The target is the KH-like domain of the GTPase Der from Levilactobacillus brevis: KRVQSATLNDVVMDAIALNPTPSDNGKRLRVYYATQVAIAPPTFVVFVNDPKMMHFSYERFLENQIREHFDFEGTPIHLIERARK

The starting binder is an antibody Fv, numbered sequentially along each chain: VH: QVQLVESGGGVVRPGRSLRLSCAASGFTFSSYIMNWVRQAPGKGLEWVAYILDGGVTKYYRDSVKGRFTISRDDSKNTLYLQMNSLRTEDTAVYYCARLNSEPGLGGIGYYYLDVWGLGTTVTVSS VL: DIVMTQSPLSLSVTPGEPASISCRSSQSLVDFLGKNIVDWYLQKPGHSPQLLIYLASKRFSGVPDRFSGSGSGTEYTLKISRVEAEDVGVYYCMQGLRKPFTFGQGTKLEIK

The two are predicted to dock like this:
């Protein structure tokens, strides 16, 4: 199952509104956009300023928001952070 | 009762391979994130890898990335660690450990290693 | 990688006396909700590790109340109010905030 990119990005931005992204030493993890790159299993790439700034629990939170919104219940999904080029 | 039992350790020469297994019982294995943690002789604990529930997302410490593969078979309640291109630095007792969680606010979970296996010893020597 | 530094690395305690072990991290361990993502584990001689404290200060089920944890930011402390013989072993702090998870080097507790 493939989701529309515009809707995926709305879901990610809504998730950030619920819980702001991690901040380390005054620098905030910025999310630029997200895209789906595979369907089996559903795989999403989130493009960020620095993937090393991601917190383990925040990554799980984003996965759960995507799973809940797009009804991937019971389906493993794969979330990857990459630096924007 | 909740239990984790590792097996598959042994003595091998550098460059060889071993496959570790961790048999789980007493809980719904498929619902948990699982980890490998190792301990070199006389040294402290060192986290090696985890695999999420569902078995797709994996993460490795840099020193084993590309050589080790973590996997799980939920139908057999078993966690695996395939260790290729072994080095003397990989000599350790290897523990499997369950990562449990408690819910927090706003869909956030808080995680901890609440169940540990007995360990299996891997010795890599000439 | 976040470096976890414990002190002391070894201590000898008279039974019934308090013990204190500190853990310093190279980066803040406070998550985006203000929680301190630090665990404490005990490895008794000849045994696998067992969880004592999570979220810096929460005692795991079955852990005696003589164990307590505190701290924030980059400084964390495990305290044992009255050391008993069964408390002998090596204590490890661990951060679970960022990948890869990392442990302190361990603190060996012995009875005088």
């Amino acid at each position: 199952k493939r989701v529309q990119s515009a809707t995926l990005n709305d879901v990610v931005m809504d998730a950030i509104a619920l819980n702001p992204t991690p901040s380390d030493n005054g620098k905030r993890l910025r999310v630029y956009y997200a895209t789906q790159v595979a369907i089996a299993p559903p795989t999403f790439v989130v493009f960020v300023n620095d993937p090393k700034m991601m917190h383990f629990s925040y990554e799980r939170f984003l996965e759960n928001q995507i799973r809940e919104h797009f009804d991937f219940e019971g389906t493993p999904i794969h979330l990857i952070e990459r630096a924007r080029k | 009762q909740v239990q984790l039992v590792e097996s598959g350790g042994g003595v091998v020469r550098p460059g060889r391979s071993l496959r570790l297994s961790c048999a789980a019982s007493g809980f719904t294995f498929s619902s948990y994130i699982m980890n490998w943690v190792r301990q070199a002789p006389g040294k402290g604990l060192e986290w090696v890898a985890y695999i999420l529930d569902g078995g797709v997302t994996k993460y490795y410490r840099d020193s084993v990335k590309g050589r080790f593969t973590i996997s799980r078979d939920d139908s057999k309640n078993t966690l695996y660690l395939q260790m290729n291109s072994l080095r003397t630095e990989d000599t350790a007792v290897y523990y499997c450990a369950r990562l449990n969680s408690e819910p927090g606010l706003g869909g956030i979970g808080y995680y901890y290693l609440d169940v540990w296996g007995l360990g299996t010893t891997v010795t890599v020597s000439s | 990688d976040i470096v976890m530094t414990q002190s002391p690395l070894s201590l000898s305690v008279t039974p019934g006396e308090p013990a204190s072990i500190s853990c310093r991290s190279s980066q803040s361990l406070v998550d985006f909700l203000g929680k301190n993502i630090v665990d404490w584990y005990l490895q008794k001689p000849g045994h696998s590790p067992q969880l004592l404290i999570y979220l810096a200060s929460k005692r795991f089920s079955g852990v005696p109340d003589r164990f307590s944890g505190s701290g924030s930011g980059t400084e964390y402390t495990l305290k044992i109010s009255r050391v008993e013989a069964e408390d002998v072993g090596v204590y490890y702090c661990m951060q679970g905030l960022r990948k890869p998870f990392t442990f302190g080097q361990g603190t060996k507790l012995e009875i005088k």

The site centres on a target helix carrying Phe56, Ser57, Glu59 and Arg60, with neighbouring loops contributing Asn19, Asp24 and His55. Both antibody chains gather around target Phe56, while the light chain's third binding loop, CDR-L3, pairs positive charges with the two acidic residues. All structures and binding effects here come from computation, not measurement. Each round mutates the incumbent, the best design so far.

## Round 1: Light-chain 98

Should we expect light-chain p.Arg98Lys to leave binding intact, or change it?

Result: Predicted binding changes slightly for the better, and this variant becomes the incumbent.

Lysine keeps the salt bridge to target Asp24 and the contact with His55. In this model it trades a hydrogen bond to the target's Lys52 backbone for packing against Met53, and heavy-chain Ile108 meets target Asn19. The slimmer side chain may fit a little better while supplying the same charge.

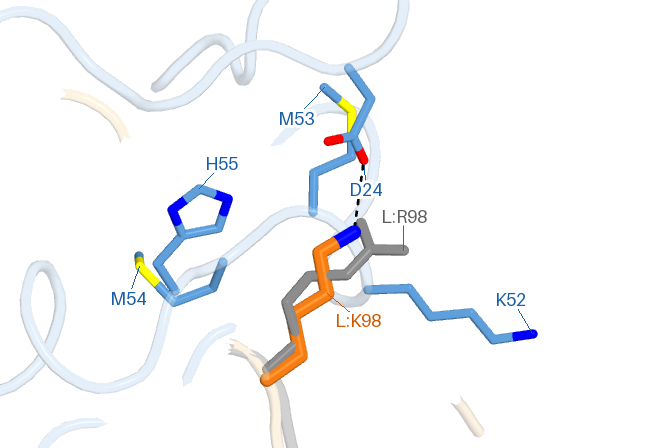
Light-chain p.Arg98Lys, with the old side chain gray, the new one orange, and target Asp24 and Lys52 through His55 blue. Dashes in these pictures mark polar contacts in a single prediction; some don't hold up in repeat predictions, and the text doesn't count them.

## Round 2: Heavy-chain 52

Does heavy-chain p.Leu52Lys loosen the antibody's hold?

Result: No, the modelled hold is about the same, and the incumbent stays.

In CDR-H2, leucine rests against target Arg60. Lysine forms salt bridges with target Glu59 and Glu63, but brings its positive charge near Arg60, and heavy-chain contacts with target Asn19 disappear. The gains and costs plausibly cancel.

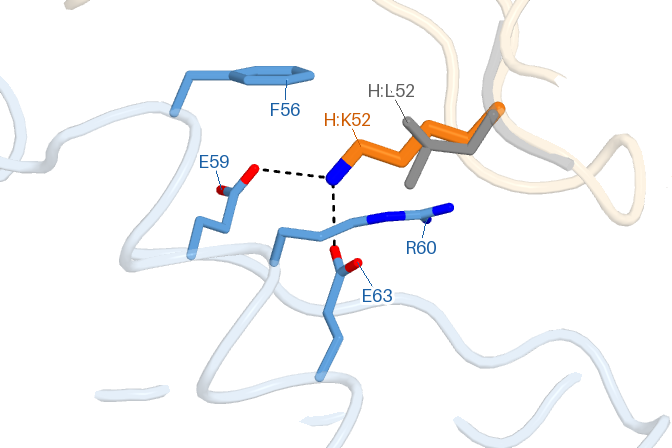
Heavy-chain p.Leu52Lys with target Phe56, Glu59, Arg60 and Glu63.

## Round 3: Heavy-chain 52 and 110

How does heavy-chain p.Leu52Ala plus p.Tyr110Lys compare with the incumbent?

Result: It is predicted to underperform and is set aside.

Alanine only grazes target Arg60, although heavy-chain Ile33 and Asp53 now engage that residue. Heavy-chain position 110 has no lasting target contact before or after, so any effect there is probably indirect. Heavy-chain contacts with target Asn19 are again lost. Neither mutation can be blamed alone.

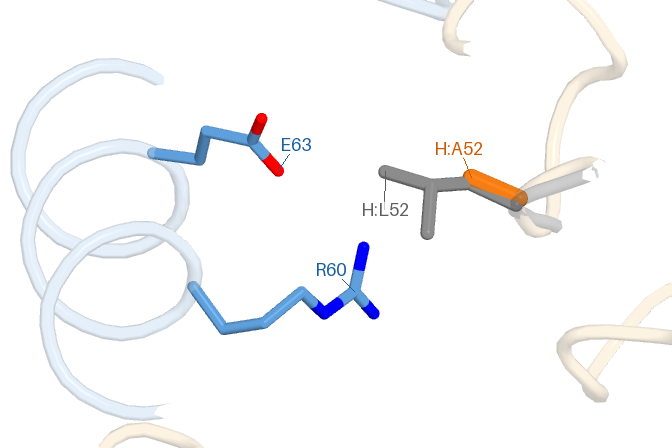
Heavy-chain p.Leu52Ala with target Arg60 and Glu63.

## Round 4: Heavy-chain 99, light-chain 31 and 32

Is binding better after heavy-chain p.Leu99Met with light-chain p.Asp31His and p.Phe32Gly, or not?

Result: Not better; computed binding is essentially unchanged, and the incumbent remains.

Methionine covers target Phe56 as leucine does. Glycine gives up the aromatic ring's contacts with target Asn19, Pro22, Ser57 and Tyr58, while histidine gains a hydrogen bond to Ser57. That bond and new packing elsewhere may offset the missing ring.

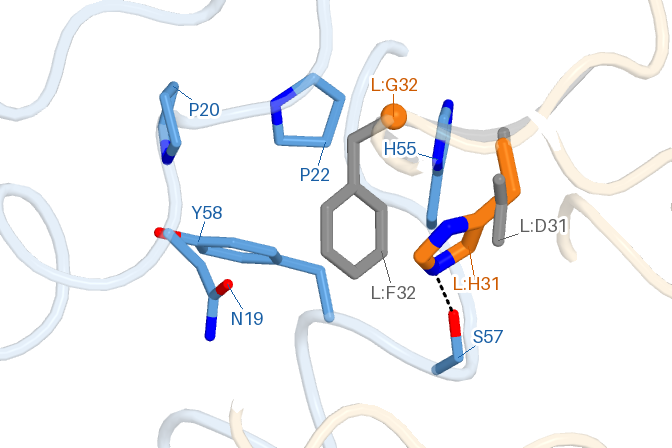
Light-chain p.Phe32Gly and p.Asp31His with target Asn19, Pro20, Pro22, His55, Ser57 and Tyr58.

## Round 5: Heavy-chain 53

Does heavy-chain p.Asp53Glu reduce binding?

Result: No, predicted binding holds about level. The incumbent stays.

Glutamate, one carbon longer, makes a salt bridge to target Arg60 that the incumbent's aspartate lacks. However, heavy-chain Leu52 comes away from Arg60, and contacts with target His78 and Asn19 drop out. An extra salt bridge need not be a net gain.

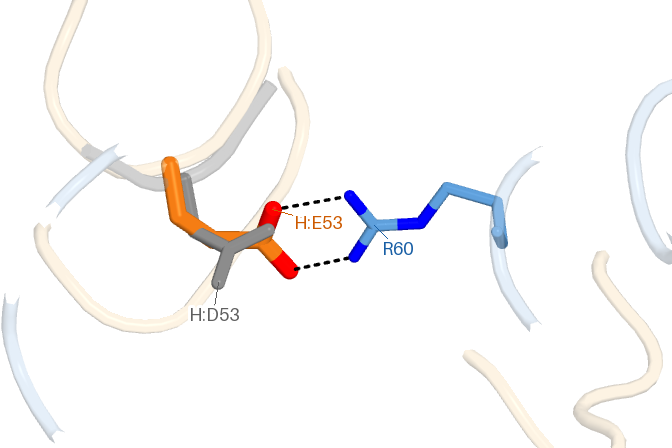
Heavy-chain p.Asp53Glu with target Arg60.

## Round 6: Heavy-chain 53 and 106, light-chain 33

Should we expect heavy-chain p.Asp53Glu and p.Gly106Arg with light-chain p.Leu33Gln to change binding?

Result: Yes, for the better in the prediction. All three mutations enter the incumbent.

Glutamate again pairs with target Arg60. In CDR-H3, arginine keeps glycine's backbone hydrogen bond to target Asn19 and adds another bond to it, while lying against target Leu18 and bonding to its backbone. Glutamine also hydrogen-bonds to Asn19, which leucine only brushes. Polar partners plausibly suit this target amide, but the gain belongs to the three together.

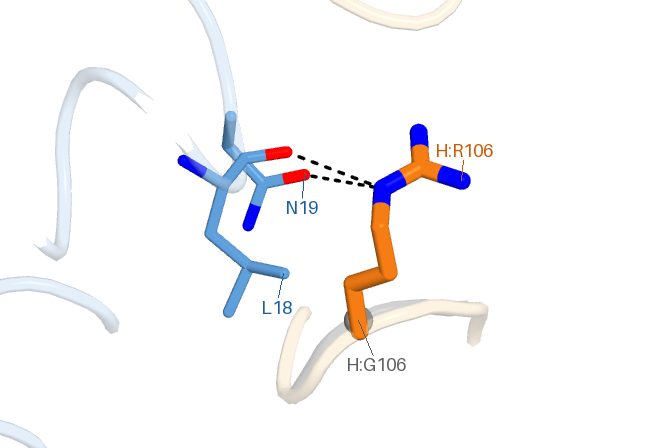
Heavy-chain p.Gly106Arg with target Leu18 and Asn19.

## Round 7: Heavy-chain 99, light-chain 31

Do heavy-chain p.Leu99Val and light-chain p.Asp31Leu weaken the hold on the target?

Result: Yes, the predicted hold is reduced, and neither is kept.

The shorter valine loses leucine's contact with target Phe56, though heavy-chain Ile33 and Leu52 now touch the ring. At light-chain 31, leucine loses aspartate's faint contacts with target His55 and Ser57. Poorer packing around Phe56 is a reasonable explanation, but the two effects are not separated.

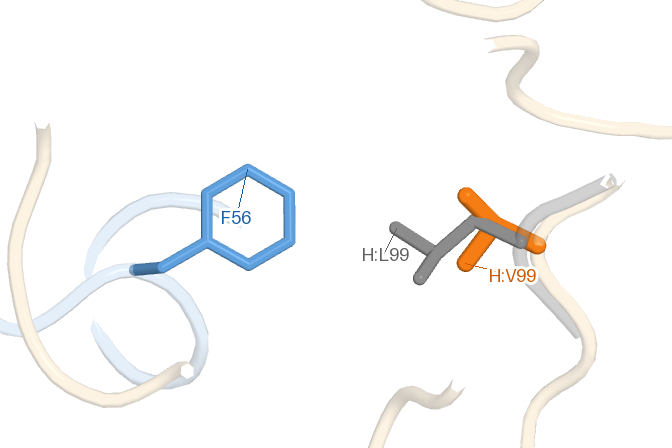
Heavy-chain p.Leu99Val with target Phe56.

## Round 8: Heavy-chain 108 and 111, light-chain 99

How do heavy-chain p.Ile108Val and p.Tyr111Phe with light-chain p.Lys99Arg fare against the incumbent?

Result: The variant is expected to roughly match the incumbent, which stays.

These swaps preserve much of the chemistry. Valine still touches target Phe61, though not Asn19. Phenylalanine keeps tyrosine's packing against target Phe56, Ser57 and Arg60 but loses its hydrogen bond to Arg60; heavy-chain Tyr50 supplies one instead. Arginine retains the salt bridge to target Glu59, while sitting near the like-charged Arg60.

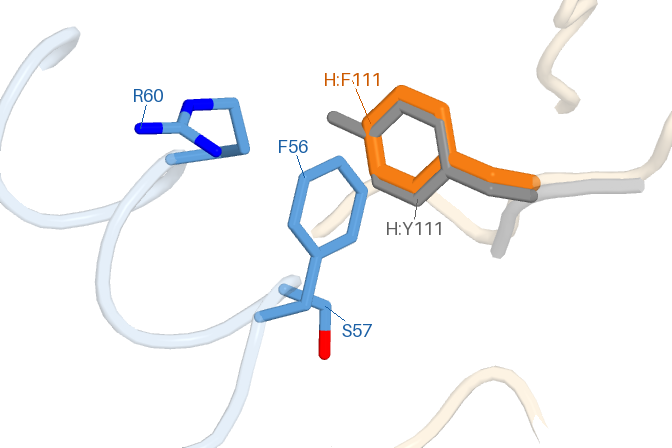
Heavy-chain p.Tyr111Phe with target Phe56, Ser57 and Arg60.

## Round 9: Heavy-chain 56, light-chain 33 and 99

Is binding better after heavy-chain p.Val56Thr with light-chain p.Gln33Arg and p.Lys99His?

Result: No, it is predicted to be far worse, and the set is dropped.

The more polar threonine keeps valine's contact with target Pro41 but loses Pro76. Arginine forfeits glutamine's hydrogen bond to target Asn19. Histidine, shorter than lysine and mostly uncharged, loses both the salt bridge to target Glu59 and the contact with Phe56. Any of these losses could contribute.

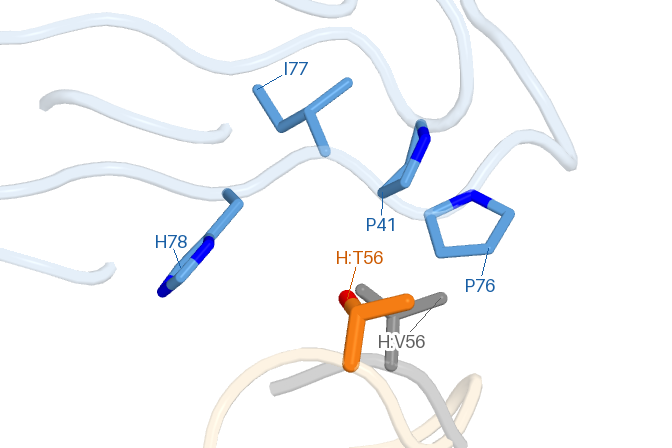
Heavy-chain p.Val56Thr with target Pro41, Pro76, Ile77 and His78.

## Round 10: Light-chain 31

Does light-chain p.Asp31His reduce binding on its own?

Result: No, modelled binding holds about steady, and the incumbent is unchanged.

Both side chains merely skim target His55 and Ser57, and the hydrogen bond from round 4 does not recur. So slight a contact may explain why either residue serves.

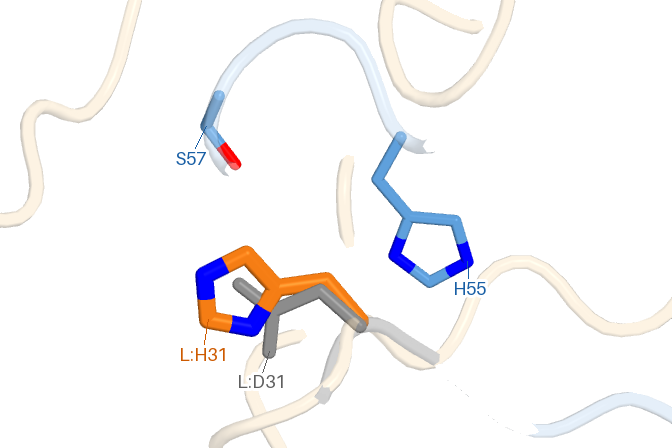
Light-chain p.Asp31His with target His55 and Ser57.

## Round 11: Heavy-chain 106, light-chain 96

Should we expect heavy-chain p.Arg106Gly with light-chain p.Gly96Thr to leave binding intact, or change it?

Result: Predicted binding is left roughly intact. The incumbent stays.

Glycine gives up arginine's side-chain contacts with target Leu18 and Asn19 but keeps the backbone bond to Asn19. Threonine, like the glycine it replaces, hardly reaches target Phe56. Either arginine matters less than its contacts suggest, or threonine compensates in a way they do not reveal.

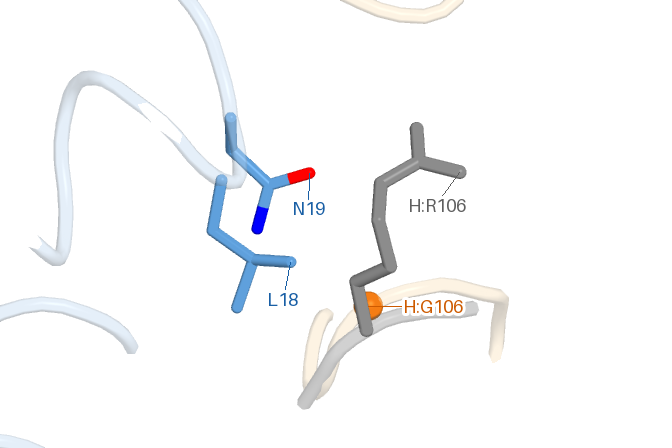
Heavy-chain p.Arg106Gly with target Leu18 and Asn19.

## Round 12: Heavy-chain 108, light-chain 96

Does heavy-chain p.Ile108Val with light-chain p.Gly96Thr loosen the hold?

Result: No, the computed hold becomes slightly firmer, and both mutations join the incumbent.

Isoleucine packs against target Asn19 and Phe61, whereas valine only grazes them here. Threonine stays at the fringe of target Phe56. The contacts do not explain this small gain.

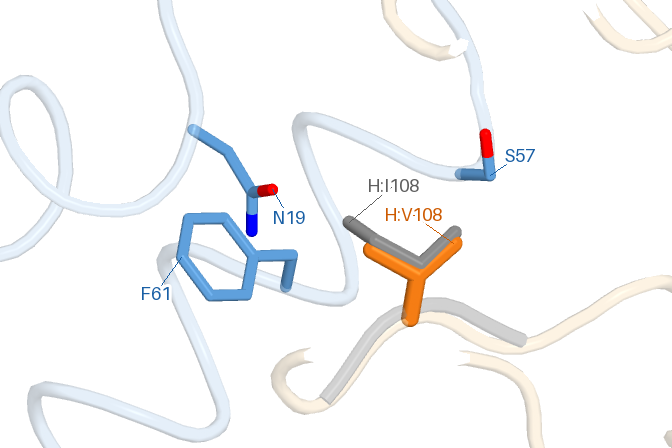
Heavy-chain p.Ile108Val with target Asn19, Ser57 and Phe61.

## Round 13: Heavy-chain 52

How does heavy-chain p.Leu52Gly compare with the incumbent?

Result: It is predicted to perform about equally, so leucine stays.

Glycine loses the packing against target Arg60, while new contacts appear elsewhere with target Ile77, Phe61 and His55. Since lysine and glycine are both tolerated, leucine looks dispensable. That casts suspicion on heavy-chain p.Tyr110Lys in round 3, although it is never tested alone.

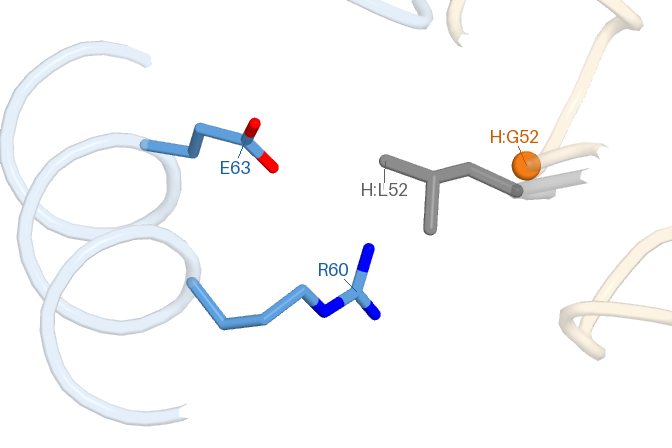
Heavy-chain p.Leu52Gly with target Arg60 and Glu63.

## Round 14: Heavy-chain 108, light-chain 97 and 98

Is binding better after heavy-chain p.Val108Tyr with light-chain p.Leu97Tyr and p.Lys98Phe, or not?

Result: No, modelled binding is far worse, and the incumbent stands.

Heavy-chain Tyr108 gains packing against target Ser57, Tyr58 and Phe61. Light-chain Tyr97 preserves the contact with target His55 and the backbone bond to Phe56. Phenylalanine, however, puts a nonpolar ring against target Asp24, losing lysine's salt bridge and its bond to the Lys52 backbone. That lost pairing is a plausible cause, though three new rings may also crowd the interface.

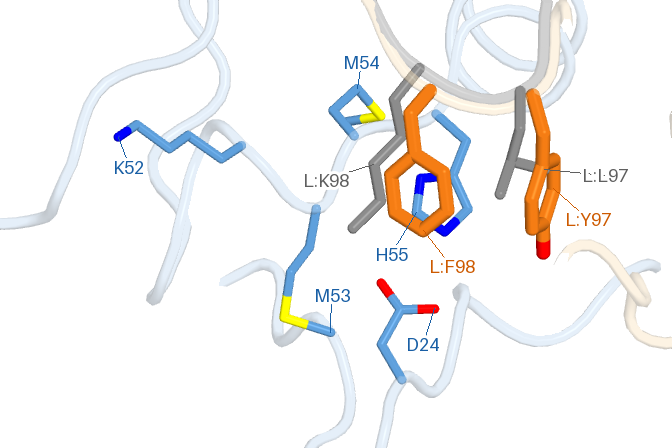
Light-chain p.Lys98Phe and p.Leu97Tyr with target Asp24 and Lys52 through His55.

## Round 15: Heavy-chain 106, light-chain 33 and 101

Does heavy-chain p.Arg106His with light-chain p.Gln33Tyr and p.Phe101Ile reduce binding?

Result: Yes, predicted binding falls sharply, and none is kept.

Histidine retains packing against target Leu18 and the backbone bond to Asn19, but lacks arginine's other hydrogen bonds. Tyrosine still bonds to Asn19. Isoleucine loses phenylalanine's contact with target Phe56. Since round 11 tolerates losing the arginine, a gap beside Phe56 is a likelier explanation, though unproven.

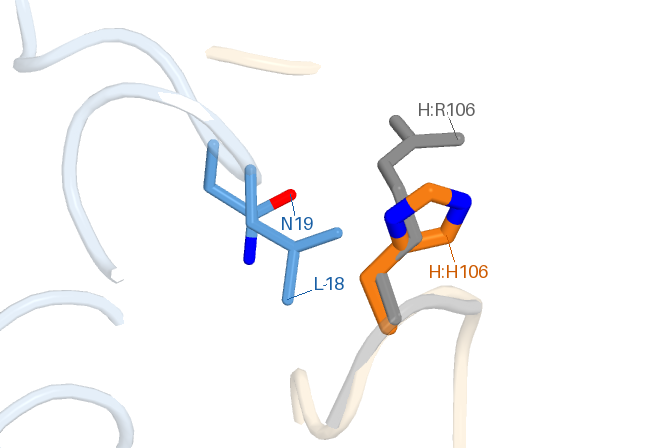
Heavy-chain p.Arg106His with target Leu18 and Asn19.

## The best design

The round 12 variant ranks highest overall: VH: QVQLVESGGGVVRPGRSLRLSCAASGFTFSSYIMNWVRQAPGKGLEWVAYILEGGVTKYYRDSVKGRFTISRDDSKNTLYLQMNSLRTEDTAVYYCARLNSEPGLRGVGYYYLDVWGLGTTVTVSS VL: DIVMTQSPLSLSVTPGEPASISCRSSQSLVDFQGKNIVDWYLQKPGHSPQLLIYLASKRFSGVPDRFSGSGSGTEYTLKISRVEAEDVGVYYCMQTLKKPFTFGQGTKLEIK

It carries heavy-chain p.Asp53Glu, p.Gly106Arg and p.Ile108Val, with light-chain p.Leu33Gln, p.Gly96Thr and p.Arg98Lys. It is predicted to bind far better than the start, and its interface is modelled with confidence.

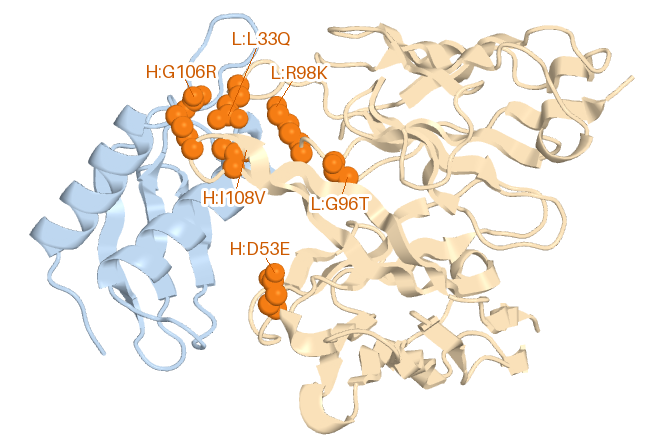
The final complex, with the target pale blue, the binder pale orange and side chains that differ from the start as orange spheres.

## What this target wants

The predictions favor large hydrophobic or aromatic side chains around target Phe56, here heavy-chain Tyr50, Leu99 and Tyr111 and light-chain Phe101, with light-chain Leu97 bonding backbone to backbone. They also favor lysine or arginine at light-chain 98 and 99, facing target Asp24 and Glu59.

Around that core, they favor a set of polar partners: light-chain Gln33 and heavy-chain Arg106 for target Asn19, and heavy-chain Glu53 for target Arg60, though none is shown to help alone. Nonpolar heavy-chain Val56 covers target Pro41 and Pro76, while heavy-chain 52 appears permissive.

The changes to avoid, judging from combined mutations, are shortening heavy-chain 99 or light-chain 101 and removing either CDR-L3 positive charge. Every variant that does so is predicted to bind worse, even when it gains contacts elsewhere.